# Substitutions in an antibody Fv against ribosomal protein eL31

The surface covered by the antibody Fv in this study spanned helix, strands and loops of the large ribosomal subunit protein eL31 from Aeropyrum pernix. All structures and binding outcomes were computed predictions, with no affinity measurement behind them.

Target sequence: MPSEGTWVYVVNLRRVYWGRRTRRAIRAVRMVREFVRRHTKADEVVIDNELNNYIWSRSREKPPARVKIIVSIREEEPEEGGERIRKAVVRLAGRKLRPGRYKG

Starting Fv: VH: QVQLQQSGPRLVRPSQTLSLTCAISGDSVSSNSAAWSWIRQSPSRGLEWLGRTYYRSDWYNDYAVSVKSRITVNPDTSRNQFTLQLNSVTPEDTALYYCARHDYDSEGYYFDYWGQGTLVTVSS VL: QSALTQPASVSGSPGQSITISCTGTSSDVGGWNYVSWYQQHPDKAPKVLLYEVSNRPSGVSSRFSGSKSGNTASLTISGLQAEDQADYHCSSYTWDSTYVFGGGTKLTVL

Modelled complex:
Amino acid sequence: MPSEGTWVYVVNLRRVYWGRRTRRAIRAVRMVREFVRRHTKADEVVIDNELNNYIWSRSREKPPARVKIIVSIREEEPEEGGERIRKAVVRLAGRKLRPGRYKG
Amino acid sequence: QVQLQQSGPRLVRPSQTLSLTCAISGDSVSSNSAAWSWIRQSPSRGLEWLGRTYYRSDWYNDYAVSVKSRITVNPDTSRNQFTLQLNSVTPEDTALYYCARHDYDSEGYYFDYWGQGTLVTVSS
Amino acid sequence: QSALTQPASVSGSPGQSITISCTGTSSDVGGWNYVSWYQQHPDKAPKVLLYEVSNRPSGVSSRFSGSKSGNTASLTISGLQAEDQADYHCSSYTWDSTYVFGGGTKLTVL
Repeated sequence: MPSEGTWVYVVNLRRVYWGRRTRRAIRAVRMVREFVRRHTKADEVVIDNELNNYIWSRSREKPPARVKIIVSIREEEPEEGGERIRKAVVRLAGRKLRPGRYKG
Repeated sequence: QVQLQQSGPRLVRPSQTLSLTCAISGDSVSSNSAAWSWIRQSPSRGLEWLGRTYYRSDWYNDYAVSVKSRITVNPDTSRNQFTLQLNSVTPEDTALYYCARHDYDSEGYYFDYWGQGTLVTVSS
Repeated sequence: QSALTQPASVSGSPGQSITISCTGTSSDVGGWNYVSWYQQHPDKAPKVLLYEVSNRPSGVSSRFSGSKSGNTASLTISGLQAEDQADYHCSSYTWDSTYVFGGGTKLTVL
């Protein structure tokens, strides 16, 4: 995996319906975070407000079954000069992907 | 089809509050896919995004750091409009103010519809 | 100053190709594929020409094309026409969930 870049994924969220209804949206957001951490090896995963709100958009009990995400990875040095961290910012990908490659 | 209509020019004195309104037709301010922004333009700084409001099960805002302490963007669902309130203005806030839409159901992160602009002059 | 750097002006003759640059950082132009270009004629609001670096919305001429290398995005206008005389602005989404714009480029057509 390159150290920095942009990737687009489709995440299957159907598994969240196996648990309690009142926690489905919370688990969906957690599932996205864990998916990104696993596939990108990010140390820190930040879920953009619009993506979070999309997952909650119908109710906490009815998150979308799948979500298309765009993930941007960047390595940052902490303000105090510690070890570099691999940070991922995750956003909702646009519905109509154009021909061509998104770098990631 | 979507149109954004802004009110006419404003003259505001320093330290006062600037208030602008953007009326929406062809879409709803509470659209679950849209976000509603204010962007201003001046000769010295060009275009500058100020903030947005949007509805996703509840109302949310994001603001530019440069104005975060002074700005509020509010929806008005009964009139299908949204407003800018900028407190404690100075002459540096003199600009042409635009409202604009971003719709994540469209193709990407860009402003697809813009209002006509409202000239705001901050002067003693 | 604007967050993204564009040349203040460019000029060209009808039929020529010109390129306008937009330079940012790894936190905006370099870190995302969310660069957009807007055309603005005098006394008019900006109108999108390109989004996501190189994609054209419906109704935008194929004479407008875009690319990115590192922290610099480019707008190329081929077959320059008189009506292309306008201001051109680039923008990018940032790591901080904000938007930034370039300072704008005035294109003059002879």

Residues were numbered sequentially along each chain. Each mutant was built on and compared with the incumbent, the best design up to that point.

## Heavy-chain Asn32Asp and Ser33Tyr; light-chain Trp95Ser

With these substitutions, binding was expected to stay as poor as that of the starting Fv. Neither design could be placed reliably on the target, so contacts offered no explanation.

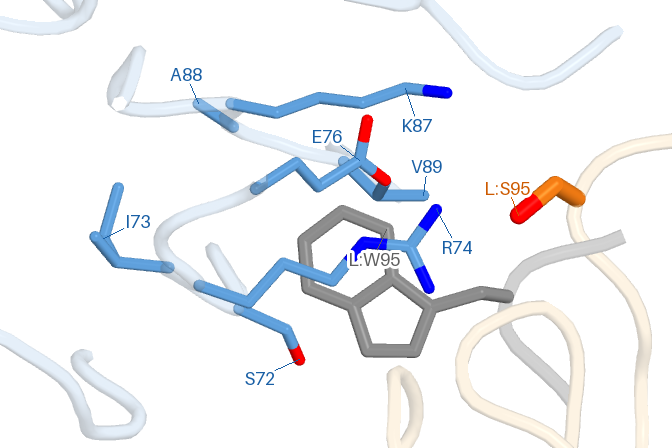
Light-chain Trp95Ser is shown with the old side chain gray, the new one orange, and target residues including Glu76, Lys87 and Val89 blue. Here and below, any dashes link polar atoms that lie close in one sampled model; only those that persist from model to model count as bonds in the text.

## Heavy-chain Glu107Trp; light-chain Trp95Ser

This pair seemed inconsequential for predicted binding. Trading an acid for a large aromatic ring in CDR-H3, while removing such a ring from CDR-L3, left the binding mode uncertain.

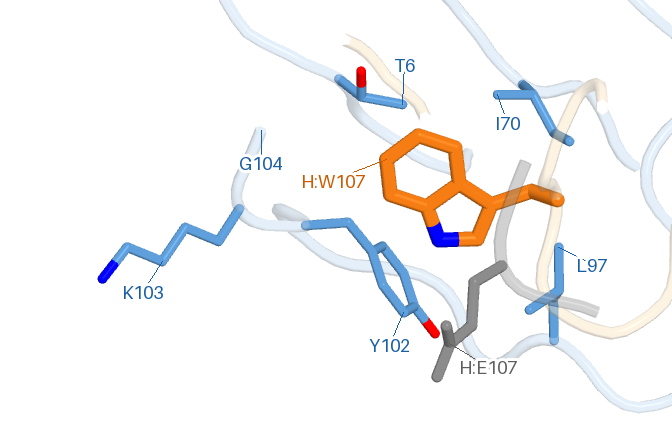
Heavy-chain Glu107Trp is shown near target Thr6, Ile70, Leu97 and Tyr102, with the old binder laid onto the new pose.

## Light-chain Gly31Asp and Trp95Ser

Grafting these onto the incumbent left its modelled grip equally poor. No dependable pose emerged, and the starting Fv was retained.

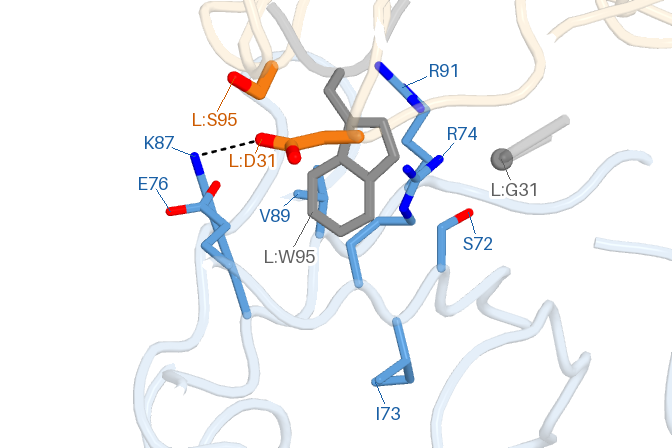
Light-chain Gly31Asp and Trp95Ser are shown with target Arg74, Lys87, Val89 and Arg91.

## Heavy-chain Asn32Asp and Glu107Phe; light-chain Trp95Tyr

This combination appeared to help predicted binding and became the incumbent, now with a defined pose. Heavy-chain Asp32 in CDR-H1 formed a salt bridge with target Arg95. Heavy-chain Phe107 lay against target Thr6, Val8, Ile70, Leu97 and Tyr102, a largely nonpolar patch that plausibly suited a ring better than a carboxylate. Light-chain Tyr95 rested on target Val46, Lys87 and Val89 and hydrogen-bonded to Glu76.

No substitution could be credited alone, particularly as Asn32Asp and an aromatic residue at heavy-chain 107 had each appeared earlier without benefit.

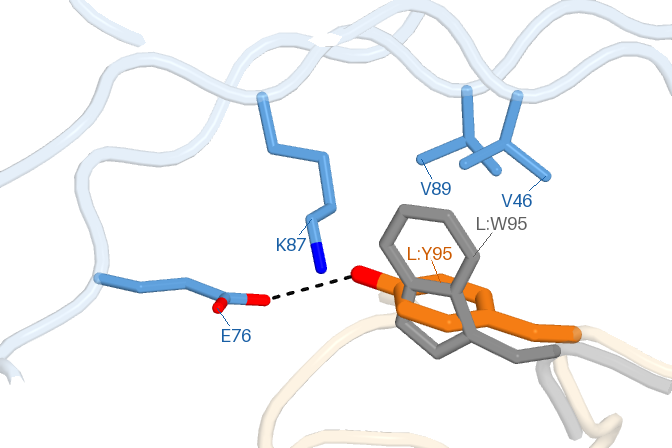
Light-chain Trp95Tyr is shown with target Val46, Glu76, Lys87 and Val89, with the old binder laid onto the new pose.

## Heavy-chain Tyr60Thr and Tyr109Glu; light-chain Asn33Glu and Tyr95Val

This mutant ended up binding far worse in the prediction, lost its defined pose and was discarded. In the incumbent, heavy-chain Tyr60 had engaged target Asn53 and Ser57, while heavy-chain Tyr109 had leaned on target Arg91 and hydrogen-bonded to Glu50. Light-chain Asn33 had bonded to the backbone of target Gly104, and light-chain Tyr95 had covered the strands.

Removing the tyrosines probably cost substantial packing, and heavy-chain Glu109 may have repelled target Glu50, although these effects were not separated.

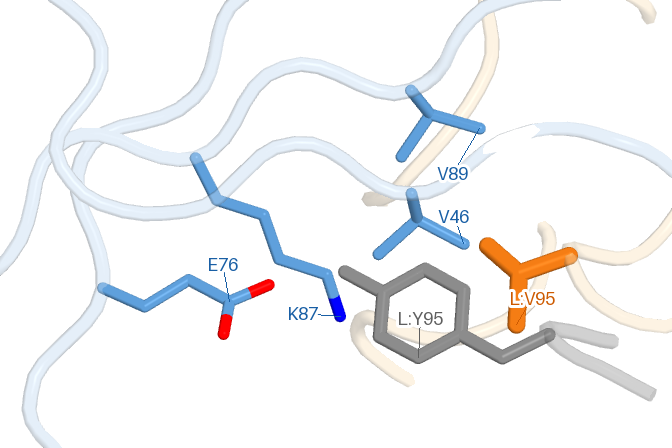
Light-chain Tyr95Val is shown with target Val46, Glu76, Lys87 and Val89.

## Light-chain Ser27Asp, Asn33Asp, Ser36Thr and Tyr99Trp

Once these substitutions were made, binding was expected to increase slightly, and all were carried forward. Light-chain residue 33 in CDR-L1 exchanged its hydrogen bond to target Gly104 for a salt bridge with Arg74. That charge pairing was a plausible source of the gain, since the other altered residues made no persistent target contact. The backbone of heavy-chain Ser106 also acquired a hydrogen bond to target Arg91.

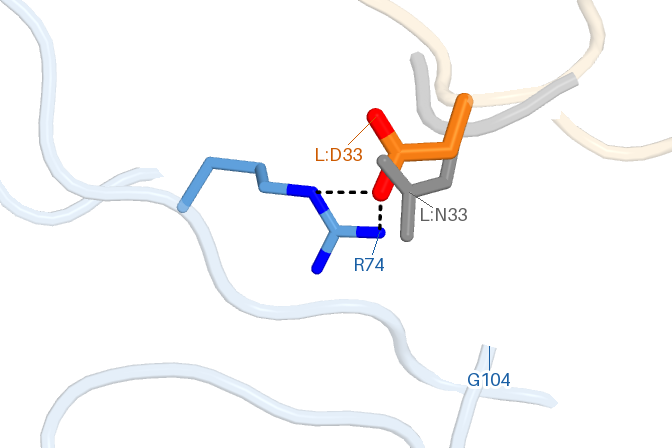
Light-chain Asn33Asp is shown with target Arg74 and Gly104.

## Heavy-chain Ser106Glu; light-chain Asp27Ser

Placed in the incumbent, this pair seemed neutral for predicted binding and was not kept. Heavy-chain Glu106 only grazed target Arg91, forming no salt bridge to replace the serine's backbone hydrogen bond. Light-chain residue 27 had no lasting contact in either form.

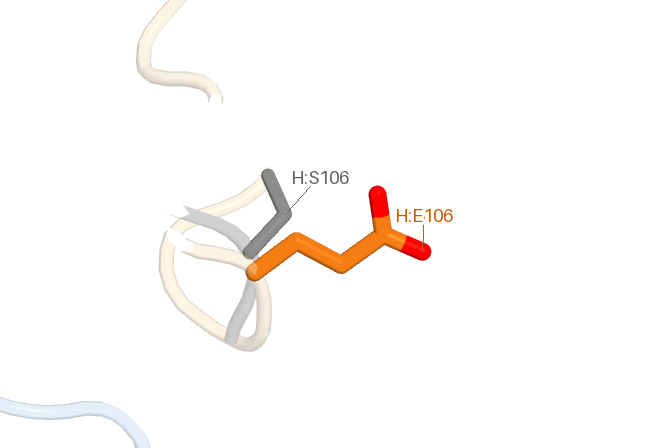
Heavy-chain Ser106Glu is shown with no target residue close enough to be drawn.

## Light-chain Asp27Ser, Trp32Tyr and Glu52Tyr

Introducing this set slightly tightened the modelled grip, giving a new incumbent. In CDR-L2, light-chain Glu52 had touched target Gly104, whereas Tyr52 hydrogen-bonded to target Thr6 and lay along Lys103. The smaller ring at light-chain 32 kept target Val89 but gave up Asp48.

Heavy-chain Phe107 also lost target Val8, and light-chain Tyr95 lost a hydrogen bond to target Lys87. The ring and hydroxyl of light-chain Tyr52 may have narrowly outweighed these losses.

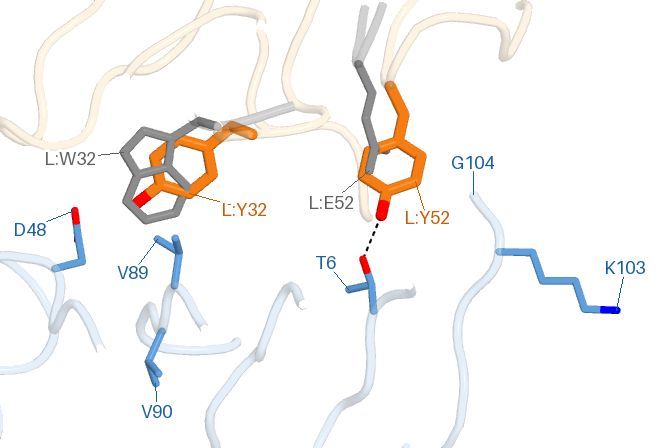
Light-chain Trp32Tyr and Glu52Tyr are shown with target Thr6, Asp48, Val89 and Lys103.

## Heavy-chain Tyr60His and Tyr104Ser; light-chain Gly31Val and Tyr34Gln

Together these seemed not to matter for predicted binding, and the incumbent stood. Heavy-chain His60 still met target Asn53 and hydrogen-bonded to Ser57. Heavy-chain Ser104 lost the ring's packing against target Glu50 but preserved the hydrogen bonds to Glu50 and the Gly94 backbone.

Light-chain Gln34 surrendered the tyrosine's hold on target Arg91, while light-chain Val31 took over from Tyr95 against target Lys87. Heavy-chain Arg56 and Ser57 settled against target Tyr54, so gains and losses may have cancelled.

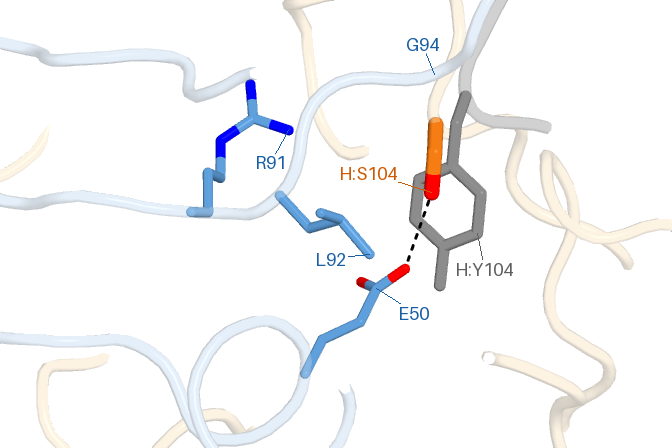
Heavy-chain Tyr104Ser is shown with target Glu50, Arg91, Leu92 and Gly94.

## Light-chain Tyr34Trp and Asp96Ser

Here the Fv was predicted to bind about as well as before, and neither substitution was adopted. Light-chain Trp34 stayed against target Arg91 without the tyrosine's hydrogen bond, suggesting that this bond was dispensable. Light-chain residue 96 merely brushed target Asn49 either way.

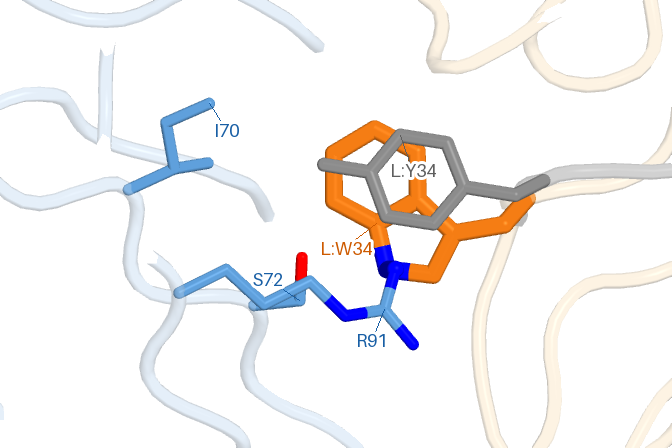
Light-chain Tyr34Trp is shown with target Ile70, Ser72 and Arg91.

## Heavy-chain Phe107Asn; light-chain Gly30Asp and Asn55Gln

Binding of this mutant was expected to stay level with the incumbent, which was retained. Heavy-chain Asn107 lost target Thr6 and Ile70, kept Leu97 and Tyr102, and hydrogen-bonded to Gly94 and Tyr102. Light-chain Asp30 formed salt bridges with target Arg74 and Arg91, where glycine had scarcely reached Arg74. Light-chain Gln55 newly engaged target Lys103 and Gly104.

The pose shifted, however, and heavy-chain Tyr104 let go of target Glu50 and Gly94. The new polar contacts apparently compensated for lost ones without adding to them.

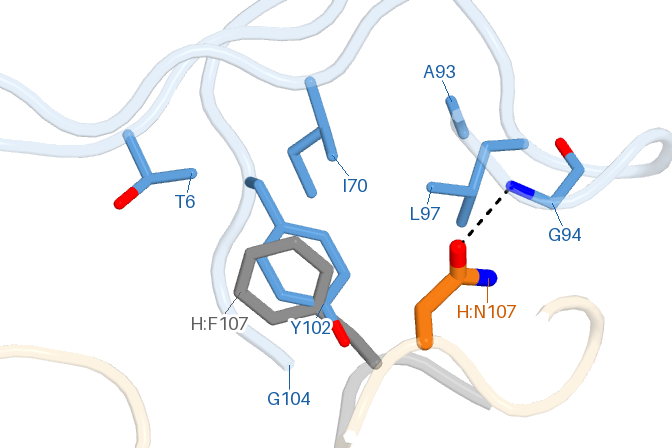
Heavy-chain Phe107Asn is shown with target Thr6, Ile70, Gly94, Leu97 and Tyr102.

## Heavy-chain Asp58Lys and Asp62Asn; light-chain Tyr32Trp and Asp96Ser

This set seemed favorable to predicted binding and was carried forward. The restored light-chain Trp32 spread across target Asp48, Val89, Val90 and Arg91, where tyrosine had covered only Val89. Heavy-chain Lys58 in CDR-H2 reached target Ser57, which the aspartate had not. Heavy-chain framework residue 62 lost a marginal contact with target Asn49, while light-chain residue 96 kept its own.

Among other changes, the light-chain Gly31 backbone bonded to target Arg74, while heavy-chain Tyr54 lost its bond to target Asn53. Broader coverage by the indole may have contributed, but was not tested alone.

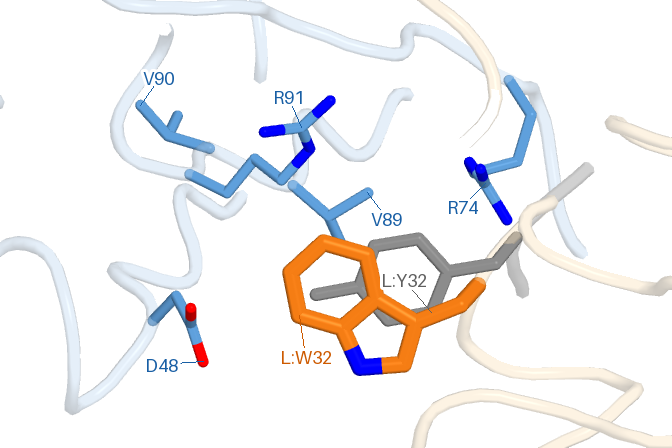
Light-chain Tyr32Trp is shown with target Asp48, Val89, Val90 and Arg91.

## Heavy-chain Ser57Asp, Asn62Asp, Arg101Lys, His102Gln and Tyr109Trp

Grafting these onto the incumbent improved its computed grip, and the mutant replaced it. Heavy-chain residue 57, which had only skimmed target Tyr54, now hydrogen-bonded to target Ser57 and formed a salt bridge with Arg58. Heavy-chain Trp109 remained against target Arg91 but lost the bond to Glu50, and heavy-chain residues 101 and 102 made no stable target contact.

Heavy-chain Asp62 brought a like charge near target Glu50, which also lost its salt bridge to heavy-chain Arg52. Extending the interface to target Arg58 perhaps outweighed those costs.

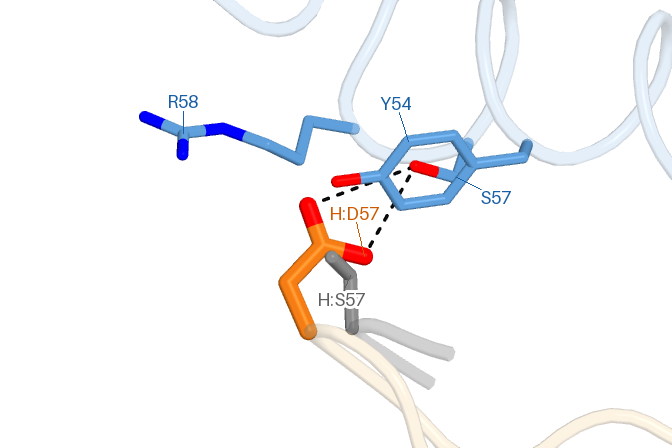
Heavy-chain Ser57Asp is shown with target Tyr54, Ser57 and Arg58.

## Light-chain Gly30Trp

This single substitution appeared to hurt predicted binding severely and was rejected. Unlike glycine, the tryptophan lay against target Val46, Arg74, Lys87 and Val89, and nearby light-chain serines reached target Glu79. However, backbone hydrogen bonds from light-chain Gly31 to target Arg74 and from heavy-chain Tyr104 to target Gly94 disappeared, and light-chain Trp32 left target Asp48.

Because aspartate had been tolerated here in combination, the likelier cause was bulk that disturbed established contacts, rather than a strict need for glycine.

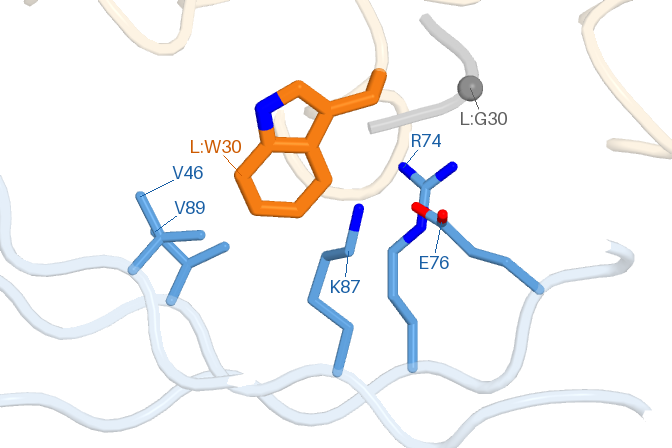
Light-chain Gly30Trp is shown with target Val46, Arg74, Lys87 and Val89, with the old binder laid onto the new pose.

## Heavy-chain Asp57Trp and Lys58Ser

With this pair, the Fv ended up binding better in the prediction, and both substitutions were kept. Heavy-chain Trp57 gave up the aspartate's hydrogen bond and salt bridge to lie across target Ser57, Arg58 and Pro64. Heavy-chain Ser58 lost the lysine's packing but kept its hydrogen bond to the backbone of target Ser57, and heavy-chain Tyr54 regained target Asn53.

Arginine and proline both offer good surfaces for an indole, which may have been worth more than the charge pair, although the neighboring substitution could have shared in the gain.

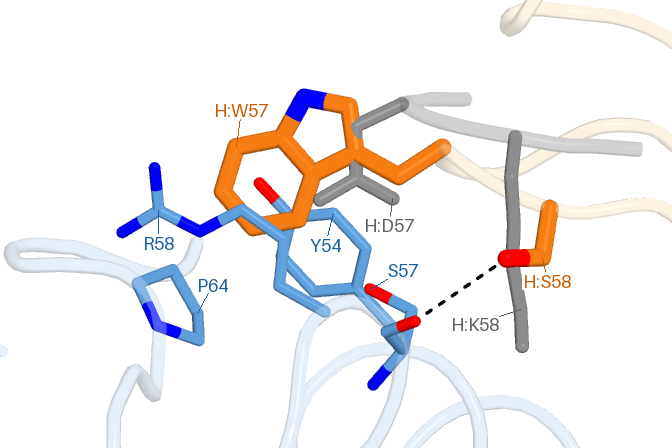
Heavy-chain Asp57Trp and Lys58Ser are shown with target Tyr54, Ser57, Arg58 and Pro64.

## The accumulated substitutions

That mutant was the best design overall, with predicted binding far better than at the start. It carried heavy-chain Asn32Asp, Ser57Trp, Asp58Ser, Arg101Lys, His102Gln, Glu107Phe and Tyr109Trp, and light-chain Asn33Asp, Ser36Thr, Glu52Tyr, Trp95Tyr, Asp96Ser and Tyr99Trp.

Final Fv: VH: QVQLQQSGPRLVRPSQTLSLTCAISGDSVSSDSAAWSWIRQSPSRGLEWLGRTYYRWSWYNDYAVSVKSRITVNPDTSRNQFTLQLNSVTPEDTALYYCAKQDYDSFGWYFDYWGQGTLVTVSS VL: QSALTQPASVSGSPGQSITISCTGTSSDVGGWDYVTWYQQHPDKAPKVLLYYVSNRPSGVSSRFSGSKSGNTASLTISGLQAEDQADYHCSSYTYSSTWVFGGGTKLTVL

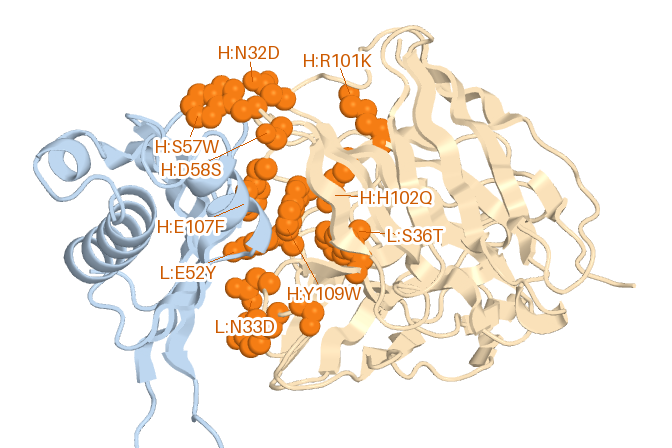
The final complex is shown with the target pale blue, the binder pale orange, and side chains that differ from the start as orange spheres.

The predictions favored a broadly aromatic interface, with acids at heavy-chain 32 and light-chain 33 to meet target Arg95 and Arg74, respectively. On the heavy chain, they favored rings at 57 against target Arg58 and Pro64, at 60 against target Asn53, at 107 against target Tyr102 and at 109 against target Arg91. On the light chain, they favored Trp32 over target Asp48 and Val89, Tyr52 beside target Thr6 and Lys103, and Tyr95 on target Val46. These preferences were inferred from combined substitutions, and smaller polar residues were tolerated at heavy-chain 104 and 107 when other contacts were gained.

The predictions argued against stripping the rings from heavy-chain 60 and 109 and light-chain 95 together. They also disfavored a bulky residue at light-chain 30, where added contact came at the expense of backbone hydrogen bonds to target Arg74 and Gly94.